Target: hemerythrin from Arcobacteraceae, possibly a single domain of the protein.

Target sequence: MLINKELLPLVDMDFMNETHFEDVDLINELHQSIVTYEKDSSNENFEILKLQYKNWQNHTINHFKTEEDEMQKKGFFAYPFHKGEHDSNLYEIDTVWKNFEAKKDINELKNYIEKDLVDWLTNHILSMDTVTARFFKTGMSPCGMH

Starting minibinder, 85 residues: MSEKKYTKEELETMAKEFLSRAKQKSERLAEIMKGFIEIIETDDPKKKKELKKKAKNDVITLFLNITDEKLGKEFSNFAANVLFN

In silico complex, binder last:
Amino acid sequence: MLINKELLPLVDMDFMNETHFEDVDLINELHQSIVTYEKDSSNENFEILKLQYKNWQNHTINHFKTEEDEMQKKGFFAYPFHKGEHDSNLYEIDTVWKNFEAKKDINELKNYIEKDLVDWLTNHILSMDTVTARFFKTGMSPCGMH
Amino acid sequence: MSEKKYTKEELETMAKEFLSRAKQKSERLAEIMKGFIEIIETDDPKKKKELKKKAKNDVITLFLNITDEKLGKEFSNFAANVLFN
């Protein structure tokens, strides 16, 4: 199990924490598919890995869209920056898959998931997701008098 | 990402405007803006990446302390264009 949900940082909004737990479940399943493909590079295992990667990618797109819609609805002043982090991550997710499809370098894909993605997720939750969740909970801008 | 990409000159113009407004708010905000100008003017990809990592941390602090919502929203758009393009 790559990521232990019990150690995942929490933010002030339950719907965000629930989505983060769903992300972790999908990442752990994807990681298992990577380990399986590493041991046996059959066409069947490639198609399972592809399905798991695309499922995680699509869930991430929907996760980010839900947060972005709520940010716009509530007028979150830092929406462009938070969306920027989301868009940058989605671009990398897509680029990593395309590179893997072309090169079939499982070690590069494994390293991305085990290190780069885990670091990105942890930092994103502790930074912009924390700021955003506090805004959602309080409704306060920095200028707020609450 | 913005659908419109800004040129280096456009980003430099925006950065000068934000630096002027930031100086009216605090020396700390002005120092953060100087960091963004350095990113725009740095061509070495490795150094630019290091500067962007520091700037992302500074942005969190800035968002917690900004008192002008219009400035905050405009800065957020500017920062996104510098750091993610």

All structures and binding outcomes here were predicted by a model, and none was measured experimentally.

## Mutant 1: D68E, F84P

Binder loop residue Asp68 had no stable target contact, while Phe84, in the terminal loop, lay against target Phe81, Gly84, Glu85 and Ser88. Changing both was predicted to be very damaging. The model could no longer place the binder reliably. Losing the aromatic ring was a plausible cause, though neither change was tested alone.

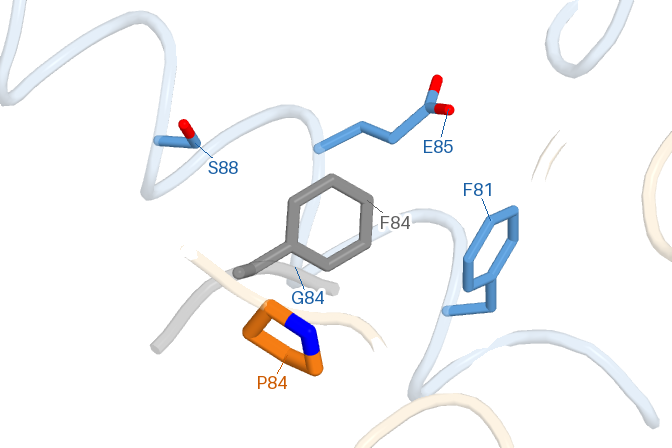
F84P beside target Phe81, Gly84, Glu85 and Ser88, with the old side chain gray, the new one orange and target residues blue. Dashes in these pictures mark polar contacts in a single prediction; only those that persist from model to model count as bonds in the text.

## Mutant 2: T67I, A79V

In the binder, loop residue Thr67 grazed target Cys143, and Ala79 in helix 4 rested on target Phe81. By the model, this mutant was far less likely to bind. It had no dependable bound position. Valine may have crowded Phe81, and isoleucine removed a possibly useful hydroxyl.

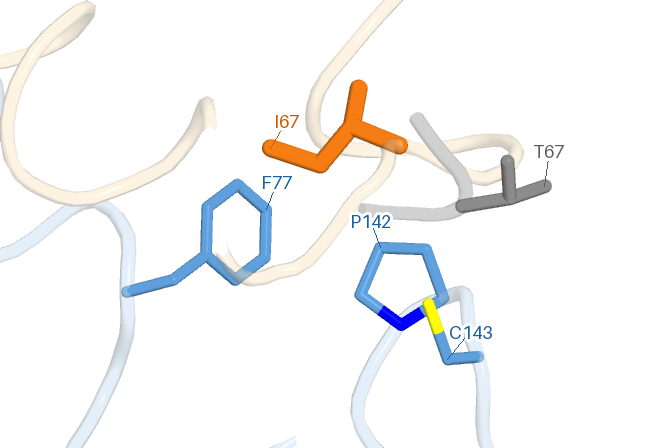
T67I laid onto the earlier design's pose, near target Phe77, Pro142 and Cys143.

## Mutant 3: T67L, F84M

These changes replaced binder Thr67, at the edge of target Cys143, and binder Phe84, which covered the target helix from Phe81 to Ser88. Predicted binding fell sharply. No clear docking emerged, perhaps through loss of the hydroxyl, the ring or both.

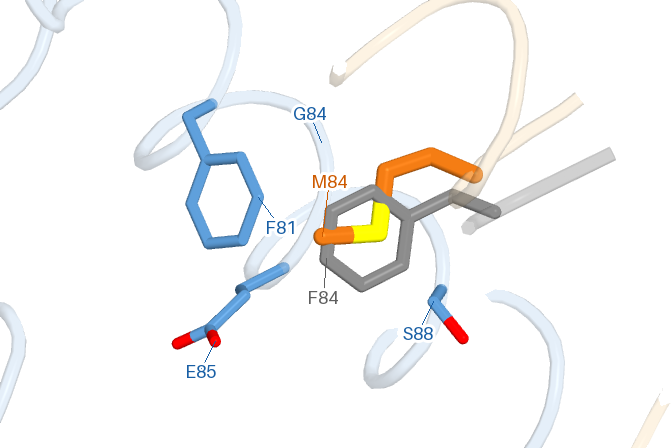
F84M with target Phe81, Gly84, Glu85 and Ser88.

## Mutant 4: T67V

Binder Thr67, with its faint contact to target Cys143, was changed alone. The model judged this severely damaging and found no reliable complex. Valine has nearly threonine's shape, with a methyl in place of the hydroxyl, so the loop probably depended on that polar group.

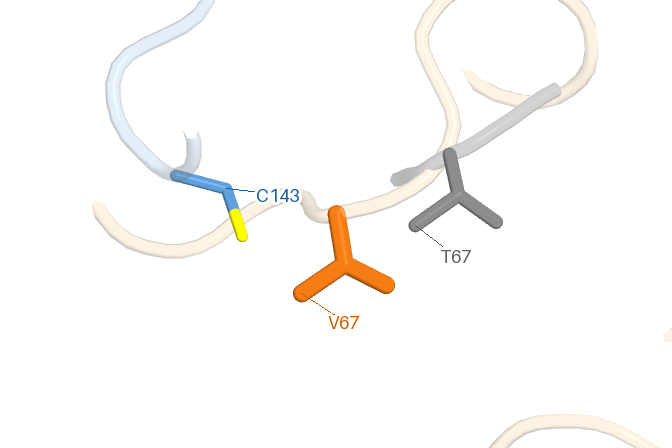
T67V next to target Cys143.

## Mutant 5: D68N, N77R

Binder Asp68 made no lasting contact, whereas Asn77 in helix 4 leaned on target Pro80. The pair of changes made binding much less likely in the model. The binder's placement became uncertain. Arginine may have been too bulky beside Pro80, but the lost loop charge could also have mattered.

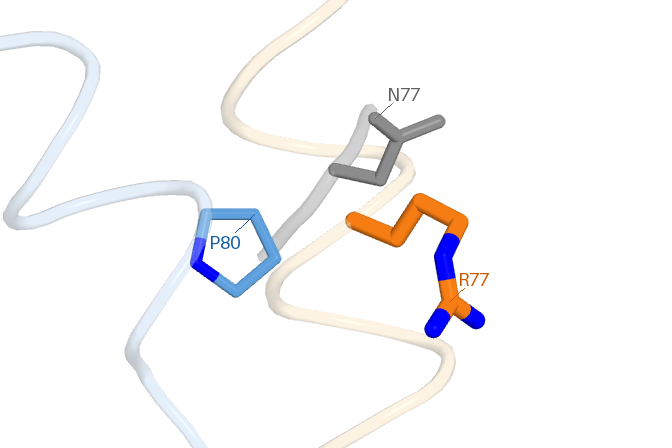
N77R next to target Pro80.

## Mutant 6: N57I, E69Q

Asn57 in binder helix 3 had no steady partner, and Glu69 in helix 4 only brushed target Phe77 and Ser141. Together the changes were predicted to be advantageous, and this mutant replaced the starting sequence as the working design. Binder Gln69 settled against target Phe77 and binder Leu64 gained contact with target Val131, while Ile57 still had no partner. A neutral side chain may have suited the aromatic ring better than a carboxylate, although an indirect contribution from Ile57 remained possible.

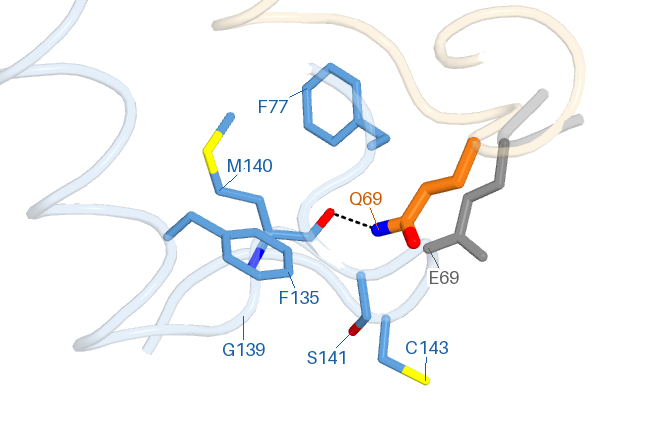
E69Q among target residues including Phe77, Phe135 and Ser141.

## Mutant 7: A80L

Ala80 in binder helix 4 sat against target Pro80. With leucine there, the modelled chance of binding dropped steeply. No convincing complex formed, suggesting that this spot had little room beyond a methyl group.

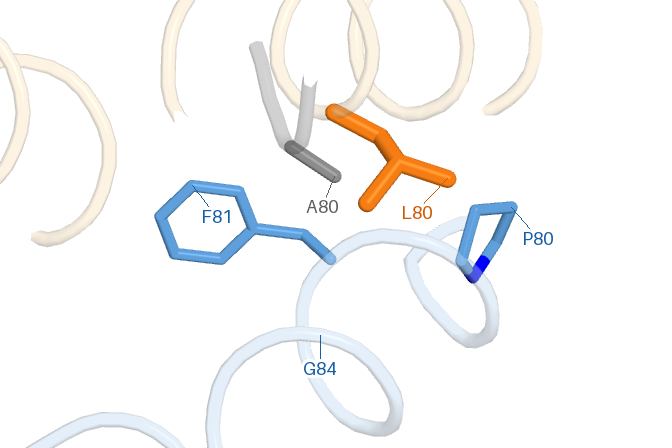
A80L with target Pro80, Phe81 and Gly84.

## Mutant 8: Q69E, F84M

Binder Gln69 lay on target Phe77, and binder Phe84 on target Phe81, Gly84 and Glu85. The mutant was predicted to be far less likely to bind. Glu69 merely skimmed target Phe77, Phe135 and Ser141, while Met84 kept the old ring's partners. The restored charge may have loosened packing, or flexible methionine may have been a poor substitute for a flat ring.

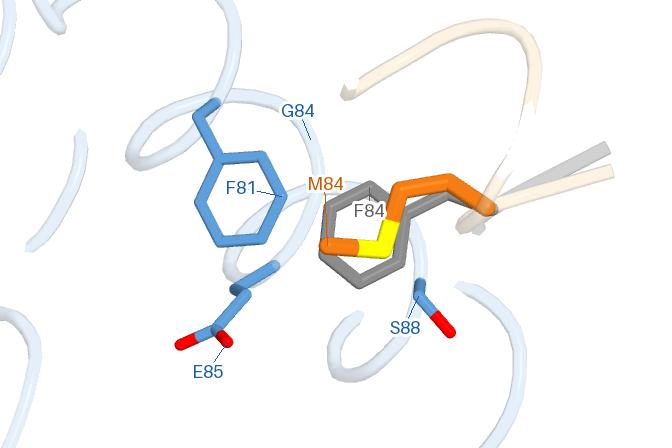
F84M alongside target Phe81, Gly84, Glu85 and Ser88.

## Mutant 9: T67S, F84Y

In the working design, Thr67 had no persistent contact, and Phe84 met target Phe81, Gly84 and Glu85. The changes were predicted to be tolerated, with no clear gain, and were not kept. Ser67 grazed target Ser141. Tyr84 retained the ring's contacts, reached target Ser88 and hydrogen-bonded to target Glu85. Preserving both the loop hydroxyl and the aromatic ring probably accounted for the tolerance.

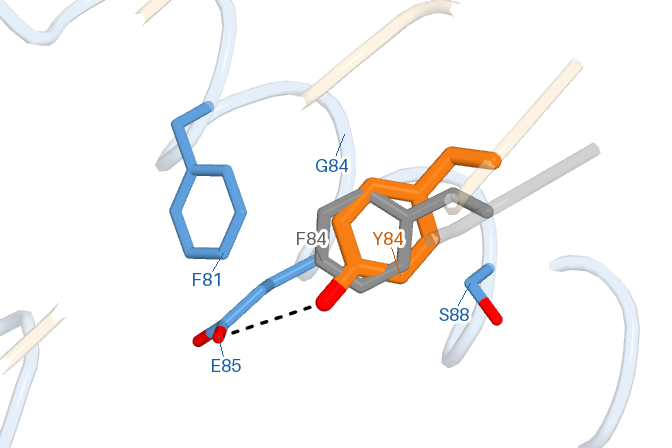
F84Y with target Phe81, Gly84, Glu85 and Ser88.

## Mutant 10: L83K

Leu83 in binder helix 4 pressed against target Phe81. Lysine was highly damaging in the prediction, which gave no trustworthy bound arrangement. Putting a charge into this hydrophobic contact was the likely cost.

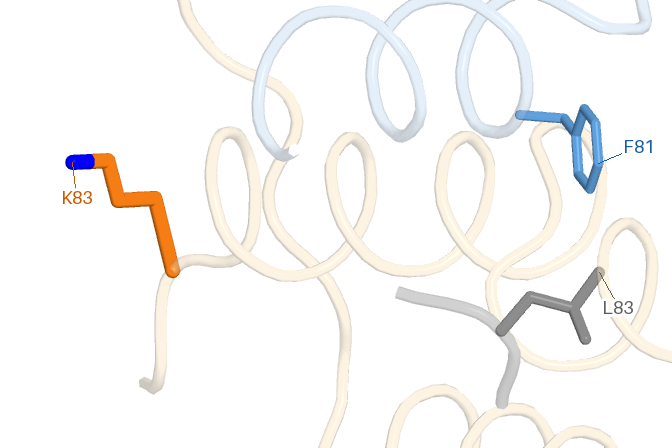
L83K superimposed on the earlier design's pose, beside target Phe81.

## Mutant 11: G72N

Gly72 in binder helix 4 lay just within reach of target Phe77. Asparagine left the binder much less likely to bind, by the model. It made only slight contact with that ring, and binder Gln69 lost its packing there. The added side chain apparently disturbed a close fit.

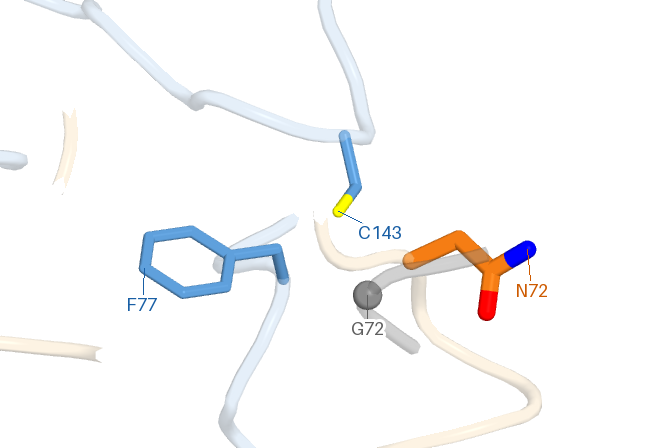
G72N near target Phe77 and Cys143.

## Mutant 12: V59L

Val59 in binder helix 3 contacted target Phe81. The change was predicted to be damaging, though less so than the earlier losses. Leu59 still met Phe81, but binder Gln69 no longer packed against target Phe77. The longer side chain may have shifted how the binder sat.

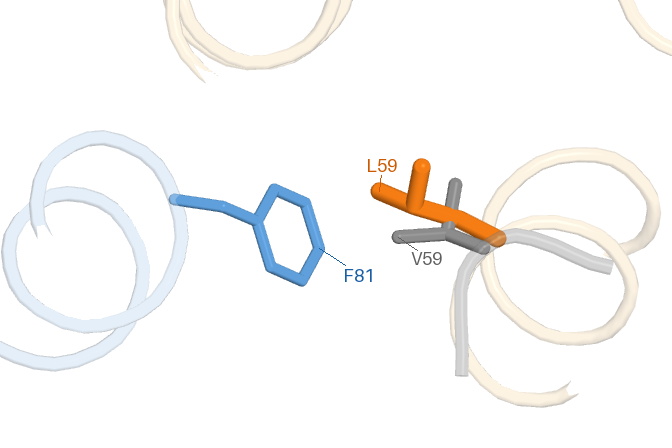
V59L beside target Phe81.

## Mutant 13: I60L, L83P

Ile60 in binder helix 3 rested on target Ser127 and Met128, and binder Leu83 on target Phe81. Binding became far less likely according to the model, which could not settle on a complex. Proline probably disrupted the end of helix 4 and its packing, but the effect of I60L could not be separated.

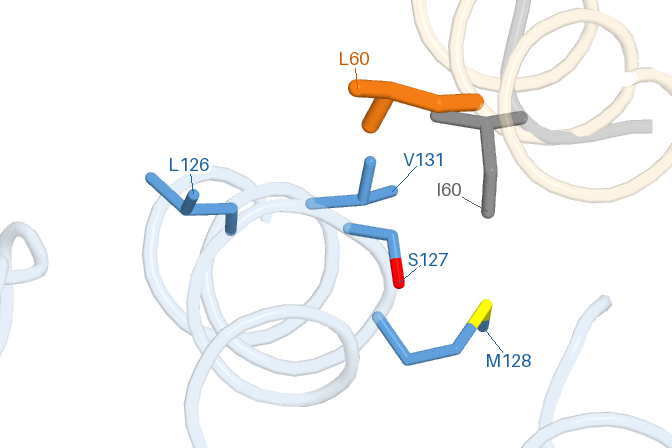
I60L with target Leu126, Ser127, Met128 and Val131.

## Mutant 14: K56E, A79L

Target Phe81 was touched lightly by Lys56 in binder helix 3 and more fully by binder Ala79. The predicted damage from changing both was large. The binder had no well-defined position. Leucine may have overfilled the space beside Phe81, with the charge reversal another possible cause.

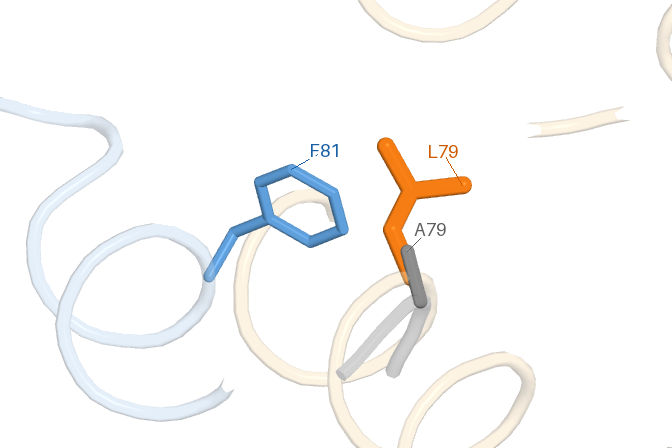
A79L beside target Phe81.

## Mutant 15: K73M, A79Y

In binder helix 4, Lys73 lay along target Phe77 and Ala79 against target Phe81. The model rated this mutant much less likely to bind. Both new residues kept the same partners, so the contacts did not explain the loss. Every larger residue tried at binder position 79 had fared badly, though always alongside another change.

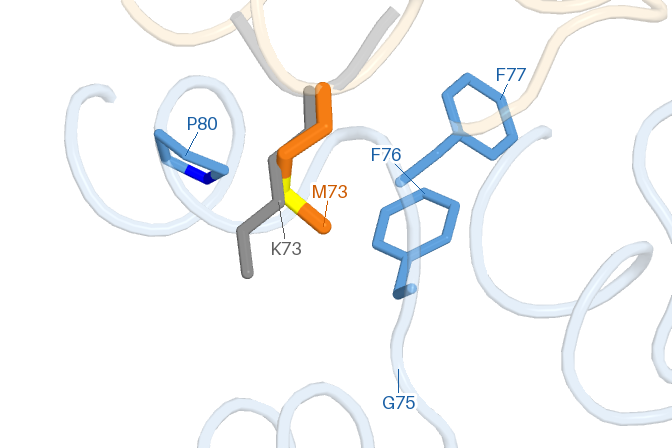
K73M with target Gly75, Phe76, Phe77 and Pro80.

## Mutant 16: G72S

Binder Gly72, in marginal contact with target Phe77, became serine. This was predicted to be strongly damaging. Ser72 packed against the ring, but binder Ser76 moved its hydrogen bond from the backbone of target Phe81 to that of Phe77, and binder Ala79 lost its packing on Phe81. Even a small side chain seemed to displace helix 4.

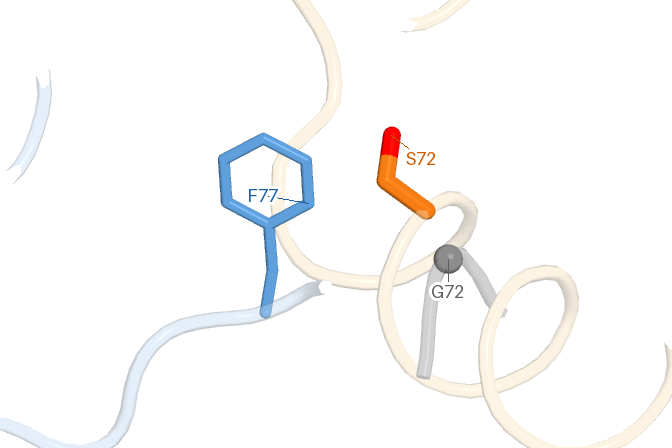
G72S beside target Phe77.

## Mutant 17: M1H

Met1, at the binder's N-terminus, touched target Lys83. Histidine made binding more likely in the model and was carried into the working design. His1 lay against target Tyr91 instead, possibly benefiting from contact between the two rings.

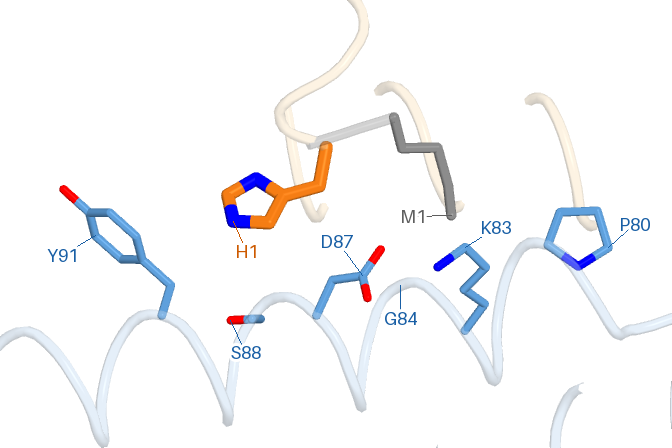
M1H among target residues including Lys83, Asp87 and Tyr91.

## Mutant 18: Q69L, K73R

Binder Gln69 and Lys73 both rested on target Phe77. The combination was predicted to be advantageous and was kept. Both new residues stayed on the ring, and Arg73 added hydrogen bonds to the backbone of target Gly75 and Phe76. Leucine may have given the ring a more hydrophobic partner while arginine anchored the target loop, but neither change was isolated.

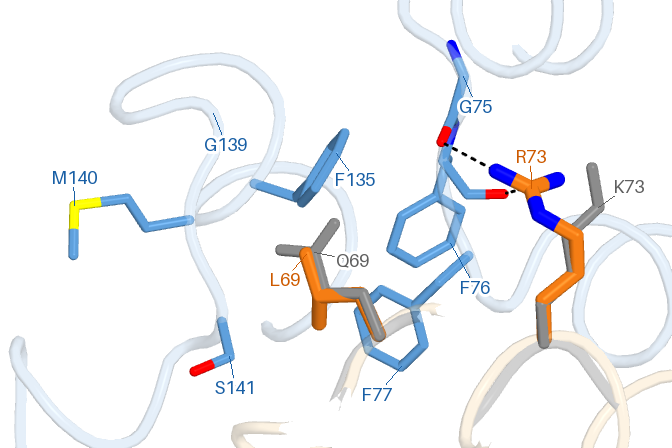
Q69L and K73R among target residues including Gly75, Phe76 and Phe77.

## Final design

Mutant 18 was the best overall. It carried M1H, N57I, E69L and K73R relative to the start and was, by the model, far more likely to bind, with a confidently predicted interface.

Final sequence: HSEKKYTKEELETMAKEFLSRAKQKSERLAEIMKGFIEIIETDDPKKKKELKKKAKIDVITLFLNITDLKLGREFSNFAANVLFN

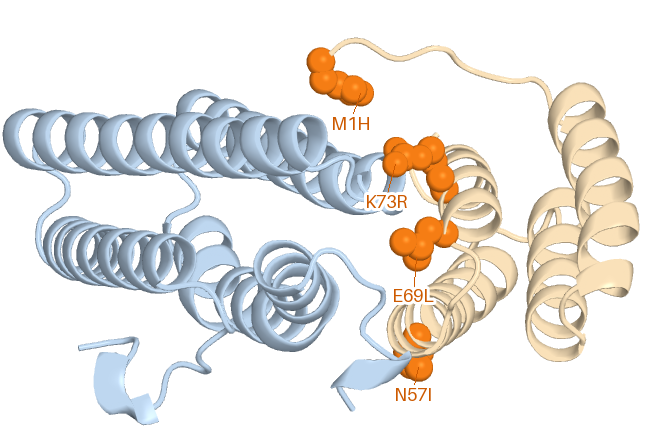
The final complex, with the target pale blue, the binder pale orange and side chains that differ from the start as orange spheres.

## What the predictions favored

The modelled interface centered on target Phe77 and Phe81, both contacted by binder Phe63. Around Phe81, the predictions favored closely fitted nonpolar binder residues: Val59, Ala79, Leu83 and an aromatic ring at 84. Binder Ile60 and Leu64 extended the packing toward target Met128 and Val131, and binder Ser76 hydrogen-bonded to the Phe81 backbone.

Around target Phe77, the favored binder combined an uncharged residue at 69 with an arginine at 73 that reached the target backbone. Histidine was preferred to methionine at binder position 1, although its contact with target Tyr91 was not seen in the final interface.

The predictions also favored keeping binder Gly72 and Ala80 small and a hydroxyl at 67. They argued against lysine at binder position 83, extra bulk at 59, 72 or 80 and, less certainly, a larger residue at 79, a negative charge at 69 or loss of the ring at 84.